The target is a bacterial glycosyl transferase.

Target sequence: MPEGHGATRPSQCSRTASPTTGAVLERRCQVAAPAATATKSLFSKTNDMDKAGNARHSARTKITVAAMESESDSPVHHQQRSAFIRNLVQRSSVPQATRSDARCVPSSIVQFWDDLAKLPEDVRECIATWSRWKTSGFVHRVFDTESAAQFIGRSFGPDHARAFTRCYHPAMQADYFRLCYLFVEGGMYVDADDVCMARDISSLFDGSSLKVQPLCYDIESDSMVSPRDFLQAGANDDGWIFYFNNNPLVACPRDPIIRRALERATQLLNDAADGELPEIQSTTGPGNLSRAVFELGAASEGNDQIQVLKGWDSIAVSRWPLSYRRDTRNWRLSNGKSFHAACRSFNESI

Starting binder sequence: MARERERLLVLARLRQDGDVLSGVVTGAYDKARFRLVEAKVYPFDMPGRPFPATVTEIAPDTYEVRAKVKGRLASLNPDGIVVVVVKLTVEER

In silico complex, binder last:
Amino acid sequence: MPEGHGATRPSQCSRTASPTTGAVLERRCQVAAPAATATKSLFSKTNDMDKAGNARHSARTKITVAAMESESDSPVHHQQRSAFIRNLVQRSSVPQATRSDARCVPSSIVQFWDDLAKLPEDVRECIATWSRWKTSGFVHRVFDTESAAQFIGRSFGPDHARAFTRCYHPAMQADYFRLCYLFVEGGMYVDADDVCMARDISSLFDGSSLKVQPLCYDIESDSMVSPRDFLQAGANDDGWIFYFNNNPLVACPRDPIIRRALERATQLLNDAADGELPEIQSTTGPGNLSRAVFELGAASEGNDQIQVLKGWDSIAVSRWPLSYRRDTRNWRLSNGKSFHAACRSFNESI
Amino acid sequence: MARERERLLVLARLRQDGDVLSGVVTGAYDKARFRLVEAKVYPFDMPGRPFPATVTEIAPDTYEVRAKVKGRLASLNPDGIVVVVVKLTVEER
């Protein structure tokens, strides 16, 4: 997969697009003329129109929420999710109470590429950077579409097998497969286009918490926020959205967050109507994972089921550019389209 | 100094029908003071993947937002509604 499609690395892929518009986004916002009504609002529970004429157009960017019916997917609920994740990301590290007296994360590294017979050389080089850990007792496995389908068929029932066949793009296959694999076997999933930079990865396998990479997107500037900026305690801005990437994922078998993400993805894939292609990021990718984290974390109150990998950028780097990013394997070009149909059409039009 | 551009963020519930998101928002921007330069829709589960949008005044201070999207958004509730951020880039007249 696939490129750091949204399921794996939205920050790496969006980086090349955002800077081209930076000059416009760097201008200071100007307050519009005030209206008579004024209610300062940001991401509050009771969402009133901000003072439309008074303060909603202050010198800074303002967020206003249109009044809507109360529902579980209301604007307030989505704001609460980002704030919940922000709190996880910015909290002080909890002392490591788990000195590996019950290490449950297997020493295995798993990757996926849809067709290993046509593996691009530059992607092969990325994968090879993870093979060196085999001398340290790690198992390194790379699956393709066929071997992933076989694994899912052996480990799960018909619903999961069907859901995998409904993954219409290699990115979605990688997203779904990693959840299936980690639920059964545990270990570490890492994208095939990541280059390992670390001298030691053993600490990633300590403890029992799900380990995830934090991300933050700034809607105002259309760019990812650097970890240096968003990891600082109290750091925030209007338009910042905190979430988790689904790459890497390091988990024990049967991790409850992985289970929830897998259950949600399976339902969404199987419930899609004929001719309806589910959107990749929200169905199987980082949006799906981030919802699962919020649902279980909010319900658990105070349980630390998540370890945030604040230093992931020192462990691995998404390689960019790569040769496949100009074709249909790039989910950004093919989201919502069948991968096989797109490939056939492209080949025939030449 | 050139005219400054401002960015206004509006949280909205939009309905997906096929590949189109649409809905109505109020109080989006002061049309008397500003000209709309650009609009984008940011679904919460895909913040790094906005969709270009159109914003059309349909009544005083009431705007229709429309965006062509790719794929059925997984965050839709049973009514086919998704929560998004609408970013309006405006410029003083």
């Amino acid at each position: 997969m696939p490129e750091g499609h949204g399921a794996t690395r939205p920050s790496q892929c969006s980086r090349t697009a955002s800077p081209t518009t930076g000059a416009v986004l760097e201008r200071r916002c100007q307050v519009a003329a005030p209206a008579a009504t004024a209610t300062k609002s940001l991401f509050s529970k009771t969402n009133d129109m901000d003072k439309a004429g008074n303060a909603r157009h202050s010198a800074r960017t303002k967020i206003t929420v249109a009044a809507m019916e109360s529902e579980s997917d209301s604007p307030v609920h989505h704001q609460q999710r980002s704030a919940f994740i922000r709190n996880l990301v910015q909290r002080s590290s909890v002392p490591q109470a788990t000195r590996s007296d019950a290490r449950c994360v297997p020493s295995s590294i798993v990757q996926f590429w849809d067709d290993l017979a046509k593996l691009p050389e530059d992607v092969r080089e990325c994968i090879a950077t993870w093979s060196r850990w085999k001398t340290s007792g790690f198992v390194h496995r790379v699956f393709d579409t066929e071997s992933a389908a076989q694994f899912i068929g052996r480990s799960f029932g018909p619903d999961h097998a069907r859901a995998f066949t409904r993954c219409y793009h290699p990115a979605m296959q990688a997203d779904y497969f990693r959840l299936c694999y980690l639920f059964v076997e545990g270990g570490m999933y890492v994208d095939a286009d990541d280059v390992c930079m670390a001298r030691d990865i053993s600490s990633l396998f300590d403890g029992s918490s799900l380990k995830v990479q934090p991300l933050c997107y700034d809607i105002e500037s259309d760019s990812m926020v650097s970890p240096r900026d968003f990891l600082q305690a109290g750091a925030n801005d209007d338009g910042w959205i905190f979430y988790f990437n689904n790459n890497p994922l390091v988990a024990c078998p049967r991790d409850p967050i992985i289970r929830r993400a897998l259950e949600r993805a399976t339902q969404l894939l199987n419930d899609a109507a004929d001719g309806e292609l589910p959107e990749i990021q929200s169905t199987t990718g980082p949006g799906n994972l981030s919802r699962a984290v919020f649902e279980l974390g909010a319900a658990s109150e105070g349980n630390d089921q998540i370890q945030v990998l604040k230093g992931w950028d020192s462990i691995a780097v998404s390689r960019w550019p790569l040769s496949y990013r100009r074709d249909t394997r790039n989910w950004r070009l093919s989201n919502g389209k069948s991968f096989h149909a797109a490939c056939r059409s492209f080949n025939e039009s030449i | 100094m050139a005219r400054e551009r401002e960015r206004l963020l509006v949280l909205a519930r939009l309905r997906q029908d096929g590949d189109v998101l649409s809905g109505v928002v109020t109080g989006a921007y002061d049309k008397a003071r500003f000209r709309l330069v650009e609009a984008k829709v940011y679904p919460f589960d895909m913040p790094g993947r906005p969709f270009p949008a159109t914003v059309t005044e349909i009544a005083p201070d009431t705007y229709e937002v429309r965006a062509k999207v790719k794929g059925r958004l997984a965050s839709l509730n049973p009514d086919g509604i998704v929560v998004v951020v609408v970013k309006l880039t405006v410029e003083e007249r």

Every structure and binding outcome here is a computed prediction, not an experimental measurement.

## Design 1

Consider E6R, at a binder strand position that only grazes target Q30. Does it raise, lower or preserve predicted binding relative to the parent, the best design so far?

Result: It lowers it sharply, and no reliable pose emerges. The swap reverses a charge, but one marginal contact does not explain so large a loss.

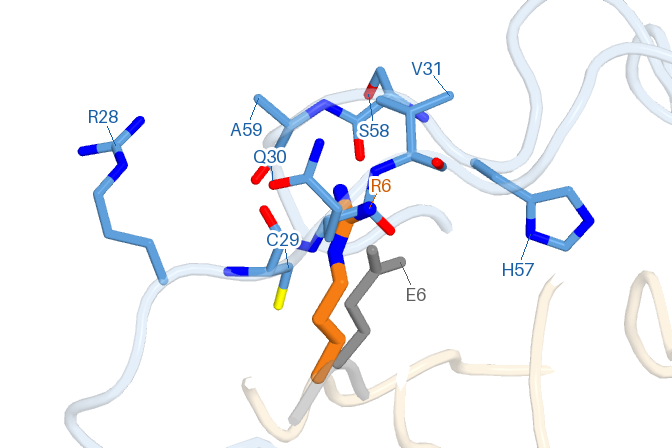
Binder swap E6R near target C29, Q30 and V31, with the old side chain gray, the new one orange and target residues blue. Dashes in these pictures mark polar contacts in a single prediction; the discussion ignores those that don't recur across predictions.

## Design 2

Binder K87 forms a salt bridge with target D222, packs against I219 and hydrogen-bonds to the backbone of I219 and E220. Is K87R good or bad for predicted binding?

Result: Very bad. The binder cannot be placed with confidence. Arginine keeps the charge, but its broad, flat tip may not fit where lysine's compact amine reaches several partners.

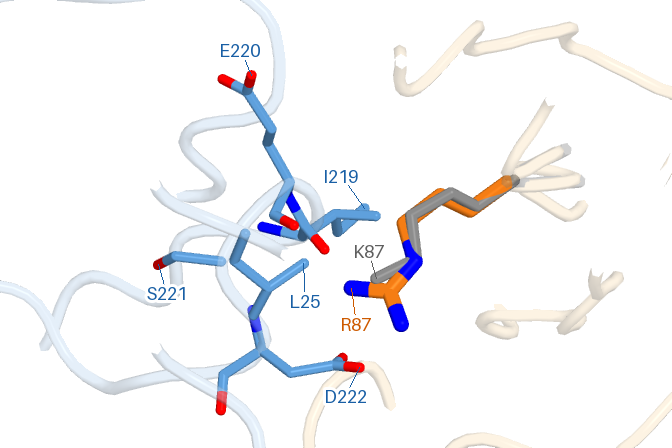
Binder swap K87R beside target I219, E220 and D222.

## Design 3

Binder Y42, on a strand, rests against target Y217, I219 and D222 and hydrogen-bonds to D222. Is the Y42H variant predicted to bind more strongly than the parent?

Result: Yes, and it becomes the parent. H42 keeps the hydrogen bond and the packing against Y217 and I219. The pose shifts: binder K87 gains packing with target E220, while binder L11 and R13 lose theirs with target Q79 and P75, respectively. The smaller ring may supply the same hydrogen bond with less crowding.

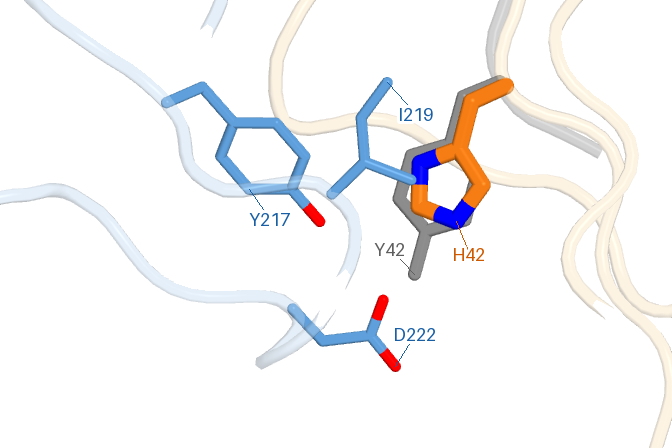
Binder swap Y42H beside target Y217, I219 and D222.

## Design 4

Binder R5 has no lasting target contact, L9 makes a backbone hydrogen bond with target C29, and N77 brushes target D73. What happens to predicted binding with R5T, L9F and N77F together?

Result: It decreases steeply, leaving no dependable pose. Two new aromatic rings might crowd the interface, but no single swap can be blamed.

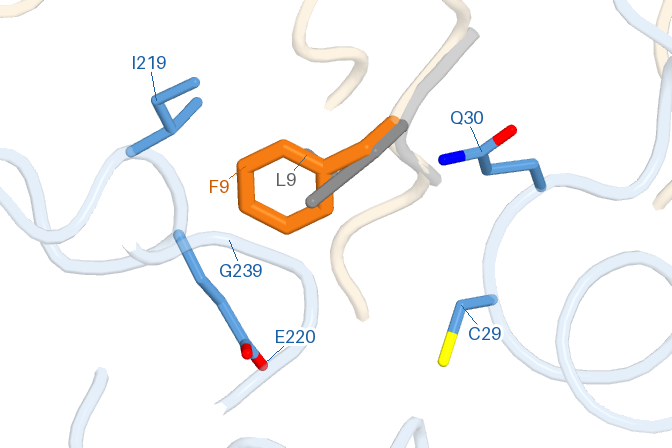
Binder swap L9F near target C29, I219 and E220.

## Design 5

Binder R13, on the first strand, lightly touches target D73 and P75. Would the R13V variant be expected to bind more weakly than the parent, or more strongly?

Result: More weakly, most likely. V13 packs against target P75, and in a shifted pose binder F44 reaches target Q79. These gains do not explain the decline; losing a positive charge near target D73 might.

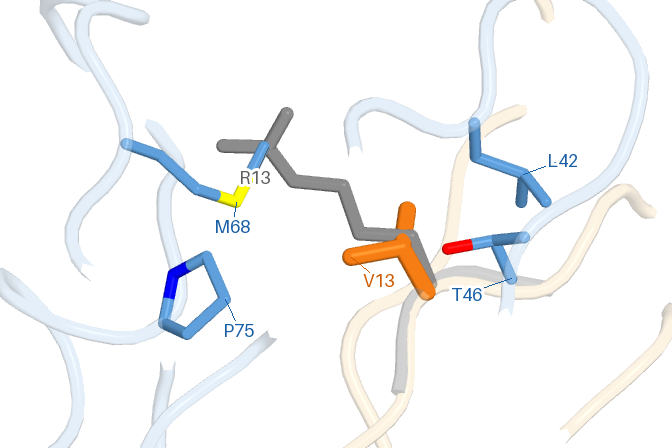
Binder swap R13V near target M68 and P75.

## Design 6

Binder L11 contacts target P75, binder P47 nestles against target Y217, I241 and Y243, and binder V85 meets target I219. How do L11V, P47D and V85N affect the computed thermodynamic favorability of binding?

Result: It goes far down, and the pose is unresolved. The swaps shorten one hydrophobic side chain and put charged or polar groups against nonpolar surfaces. Shedding water there is probably costly, though the effects cannot be separated.

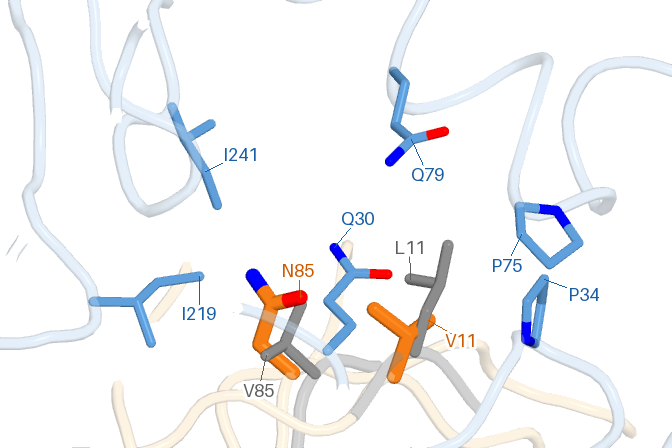
Binder swaps L11V and V85N near target P75, Q79, I219 and I241.

## Design 7

Binder R7 lies against target E220, while in a binder loop L73 packs against target E279 and N77 skims target D73. Consider R7P, L73D and N77D together: do they raise, lower or preserve predicted binding?

Result: They lower it greatly, with no trustworthy placement. Proline can disrupt a strand, and both new aspartates would lie near target acids. Any of these could contribute.

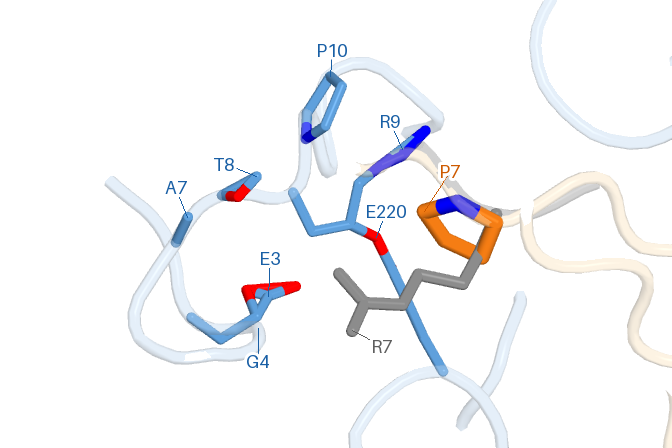
Binder swap R7P with target R9, P10 and E220.

## Design 8

Binder R13 grazes target D73 and P75. Binder H42 and K87 both pack against target I219, and they engage D222 through a hydrogen bond and a salt bridge, respectively. Are R13L, H42V and K87H together good or bad for predicted binding?

Result: Very bad; the model finds no convincing pose. Valine cannot supply the side-chain hydrogen bond, and histidine is shorter than lysine and usually neutral. A weakened hold on target D222 is plausible, but R13L may also matter.

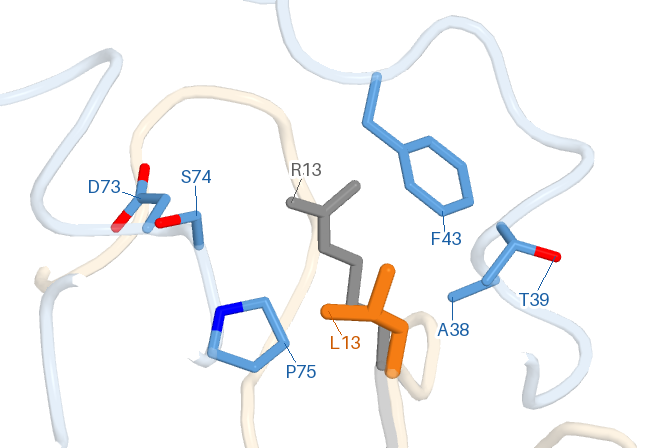
Binder swap R13L near target D73, S74 and P75.

## Design 9

Binder R5 has no consistent partner, L8 just reaches target V31, and L73 rests on target E279. Is the variant with R5Y, L8I and L73H a stronger predicted binder than the parent?

Result: No, far weaker, and its placement is uncertain. The sparse contacts explain little. Both designs replacing binder L73 fare poorly, but each includes other swaps.

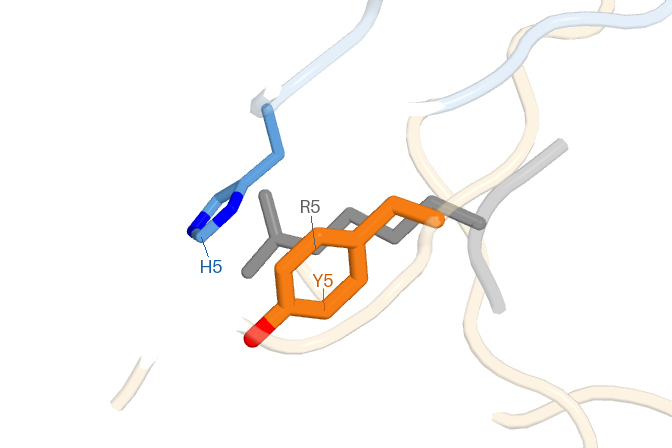
Binder swap R5Y near target H5.

## Design 10

Binder L9 hydrogen-bonds to target C29, backbone to backbone. What happens to predicted binding with L9F alone?

Result: It decreases. F9 now packs against target I219 and E220, without the C29 bond. As the pose shifts, binder L11 reaches target V65 and binder R13 reaches target M68, but binder K87 loses its packing with E220. The larger ring may disturb that neighborhood. The loss is milder than in Design 4, suggesting that R5T, N77F or both add harm there.

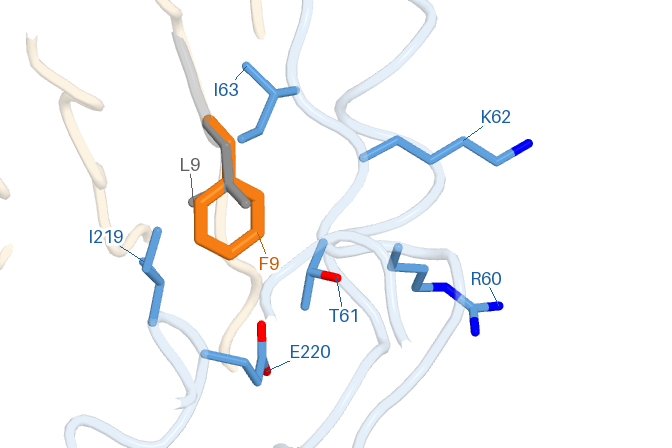
Binder swap L9F near target I63, I219 and E220.

## Design 11

Binder R7 packs against target E220. Would the R7Y variant be predicted to bind more weakly than the parent, or more strongly?

Result: More weakly, most likely. Y7 still contacts E220, but the binder adopts a different pose. Arginine's positive charge may suit this acidic neighbor better than a neutral ring does.

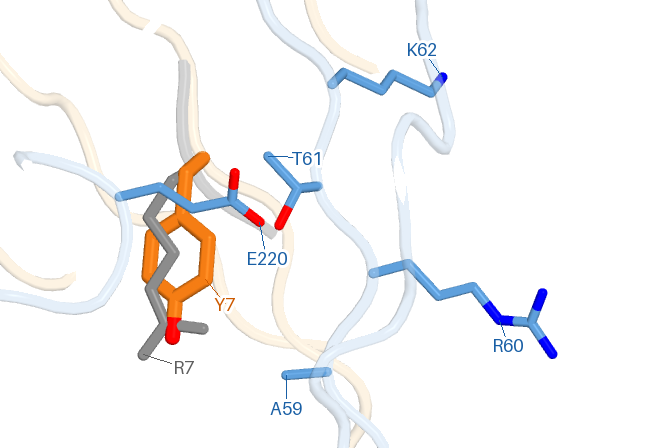
Binder swap R7Y near target R60, K62 and E220.

## Design 12

In the binder's loops, R49 lies against target W331 and the similarly charged R332, K70 contacts target N335, and N77 brushes target D73. How do R49N, K70R and N77D affect the computed favorability of binding?

Result: It goes up greatly, and this design becomes the parent. N49 hydrogen-bonds to target Q281, R70 only skims the target, including R332 and N335, and D77 sits near the negative charge of target D73.

The pose shifts. Binder L11 and R13 regain target Q79 and P75, and binder F44 adds target R81. Binder H42 loses its packing with target Y217 and no longer shows the D222 hydrogen bond, while binder K87 releases target E220. Trading repulsion at position 49 for a hydrogen bond is a plausible reason for the gain, but no swap is tested alone.

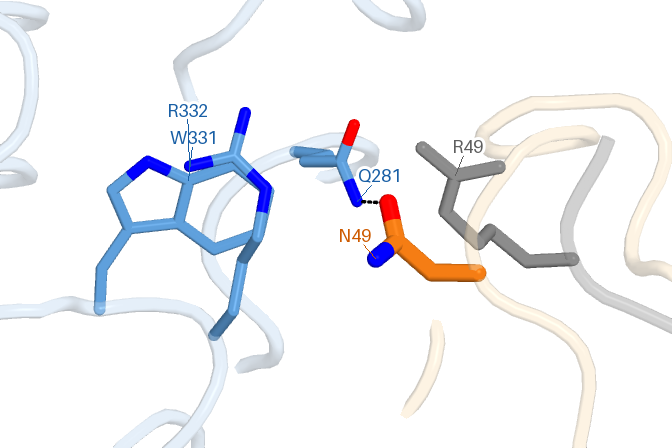
Binder swap R49N near target Q281, W331 and R332.

## Design 13

Binder F44 packs against target H78, R81, S82 and I241. Binder R72 contacts target E276 and makes backbone hydrogen bonds with L277 and E279, while binder D77 lies near target D73. Consider F44Y, R72H and D77I: do they raise, lower or preserve predicted binding?

Result: They lower it sharply. Y44 gains a hydrogen bond to the backbone of target H78 but loses R81. H72 keeps the old contacts, and I77 only grazes target D73. The pose shifts, and binder D45 loses its packing with target G287. The added hydroxyl may fit poorly, or target E276 may favor arginine's charge; the causes remain entangled.

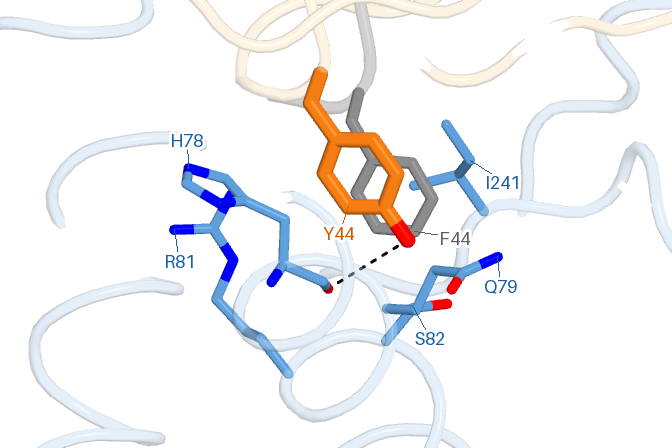
Binder swap F44Y among target H78, R81, S82 and I241.

## What the target favors

The best design overall is Design 12, carrying Y42H, R49N, K70R and N77D. It has a confidently modelled interface and far better predicted binding than the start.

Final binder sequence: MARERERLLVLARLRQDGDVLSGVVTGAYDKARFRLVEAKVHPFDMPGNPFPATVTEIAPDTYEVRAKVRGRLASLDPDGIVVVVVKLTVEER

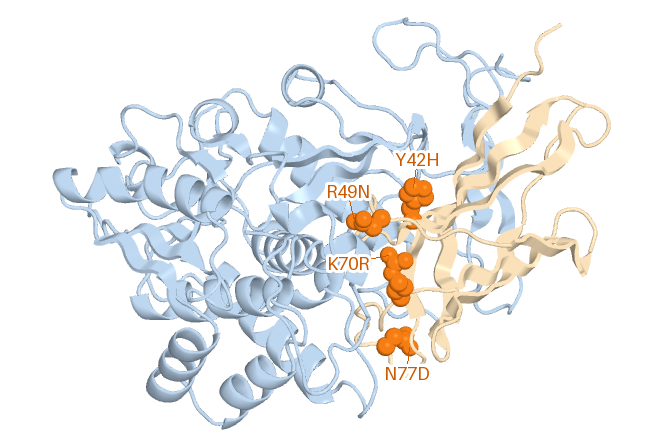
The final complex, with the target pale blue, the binder pale orange and side chains that differ from the start as orange spheres.

Around target I219 and D222, the predictions favor lysine over arginine at binder 87 and histidine over tyrosine at 42, with V85 providing packing and K40 a further salt bridge. On the binder's first strand, they favor keeping E6, L9 and the arginines at 7 and 13, with L11 against target P75 and Q79.

The binder's loops carry much of the remaining interface. F44 and P47 offer nonpolar rings around target I241, and D45 forms salt bridges with target R81 and R291. R72 and A74 make backbone hydrogen bonds to target L277, E279 and S282, with L73 and L76 packing nearby. A small, neutral hydrogen-bonding residue at 49 appears to suit target Q281, though the evidence covers N49, R70 and D77 only as a group.

The predictions argue against aromatic rings at binder 7 and 9 and, less certainly, against charged or polar residues at 47, 73 and 85. Added contacts alone do not ensure better predicted binding, and even a lightly touching position can matter.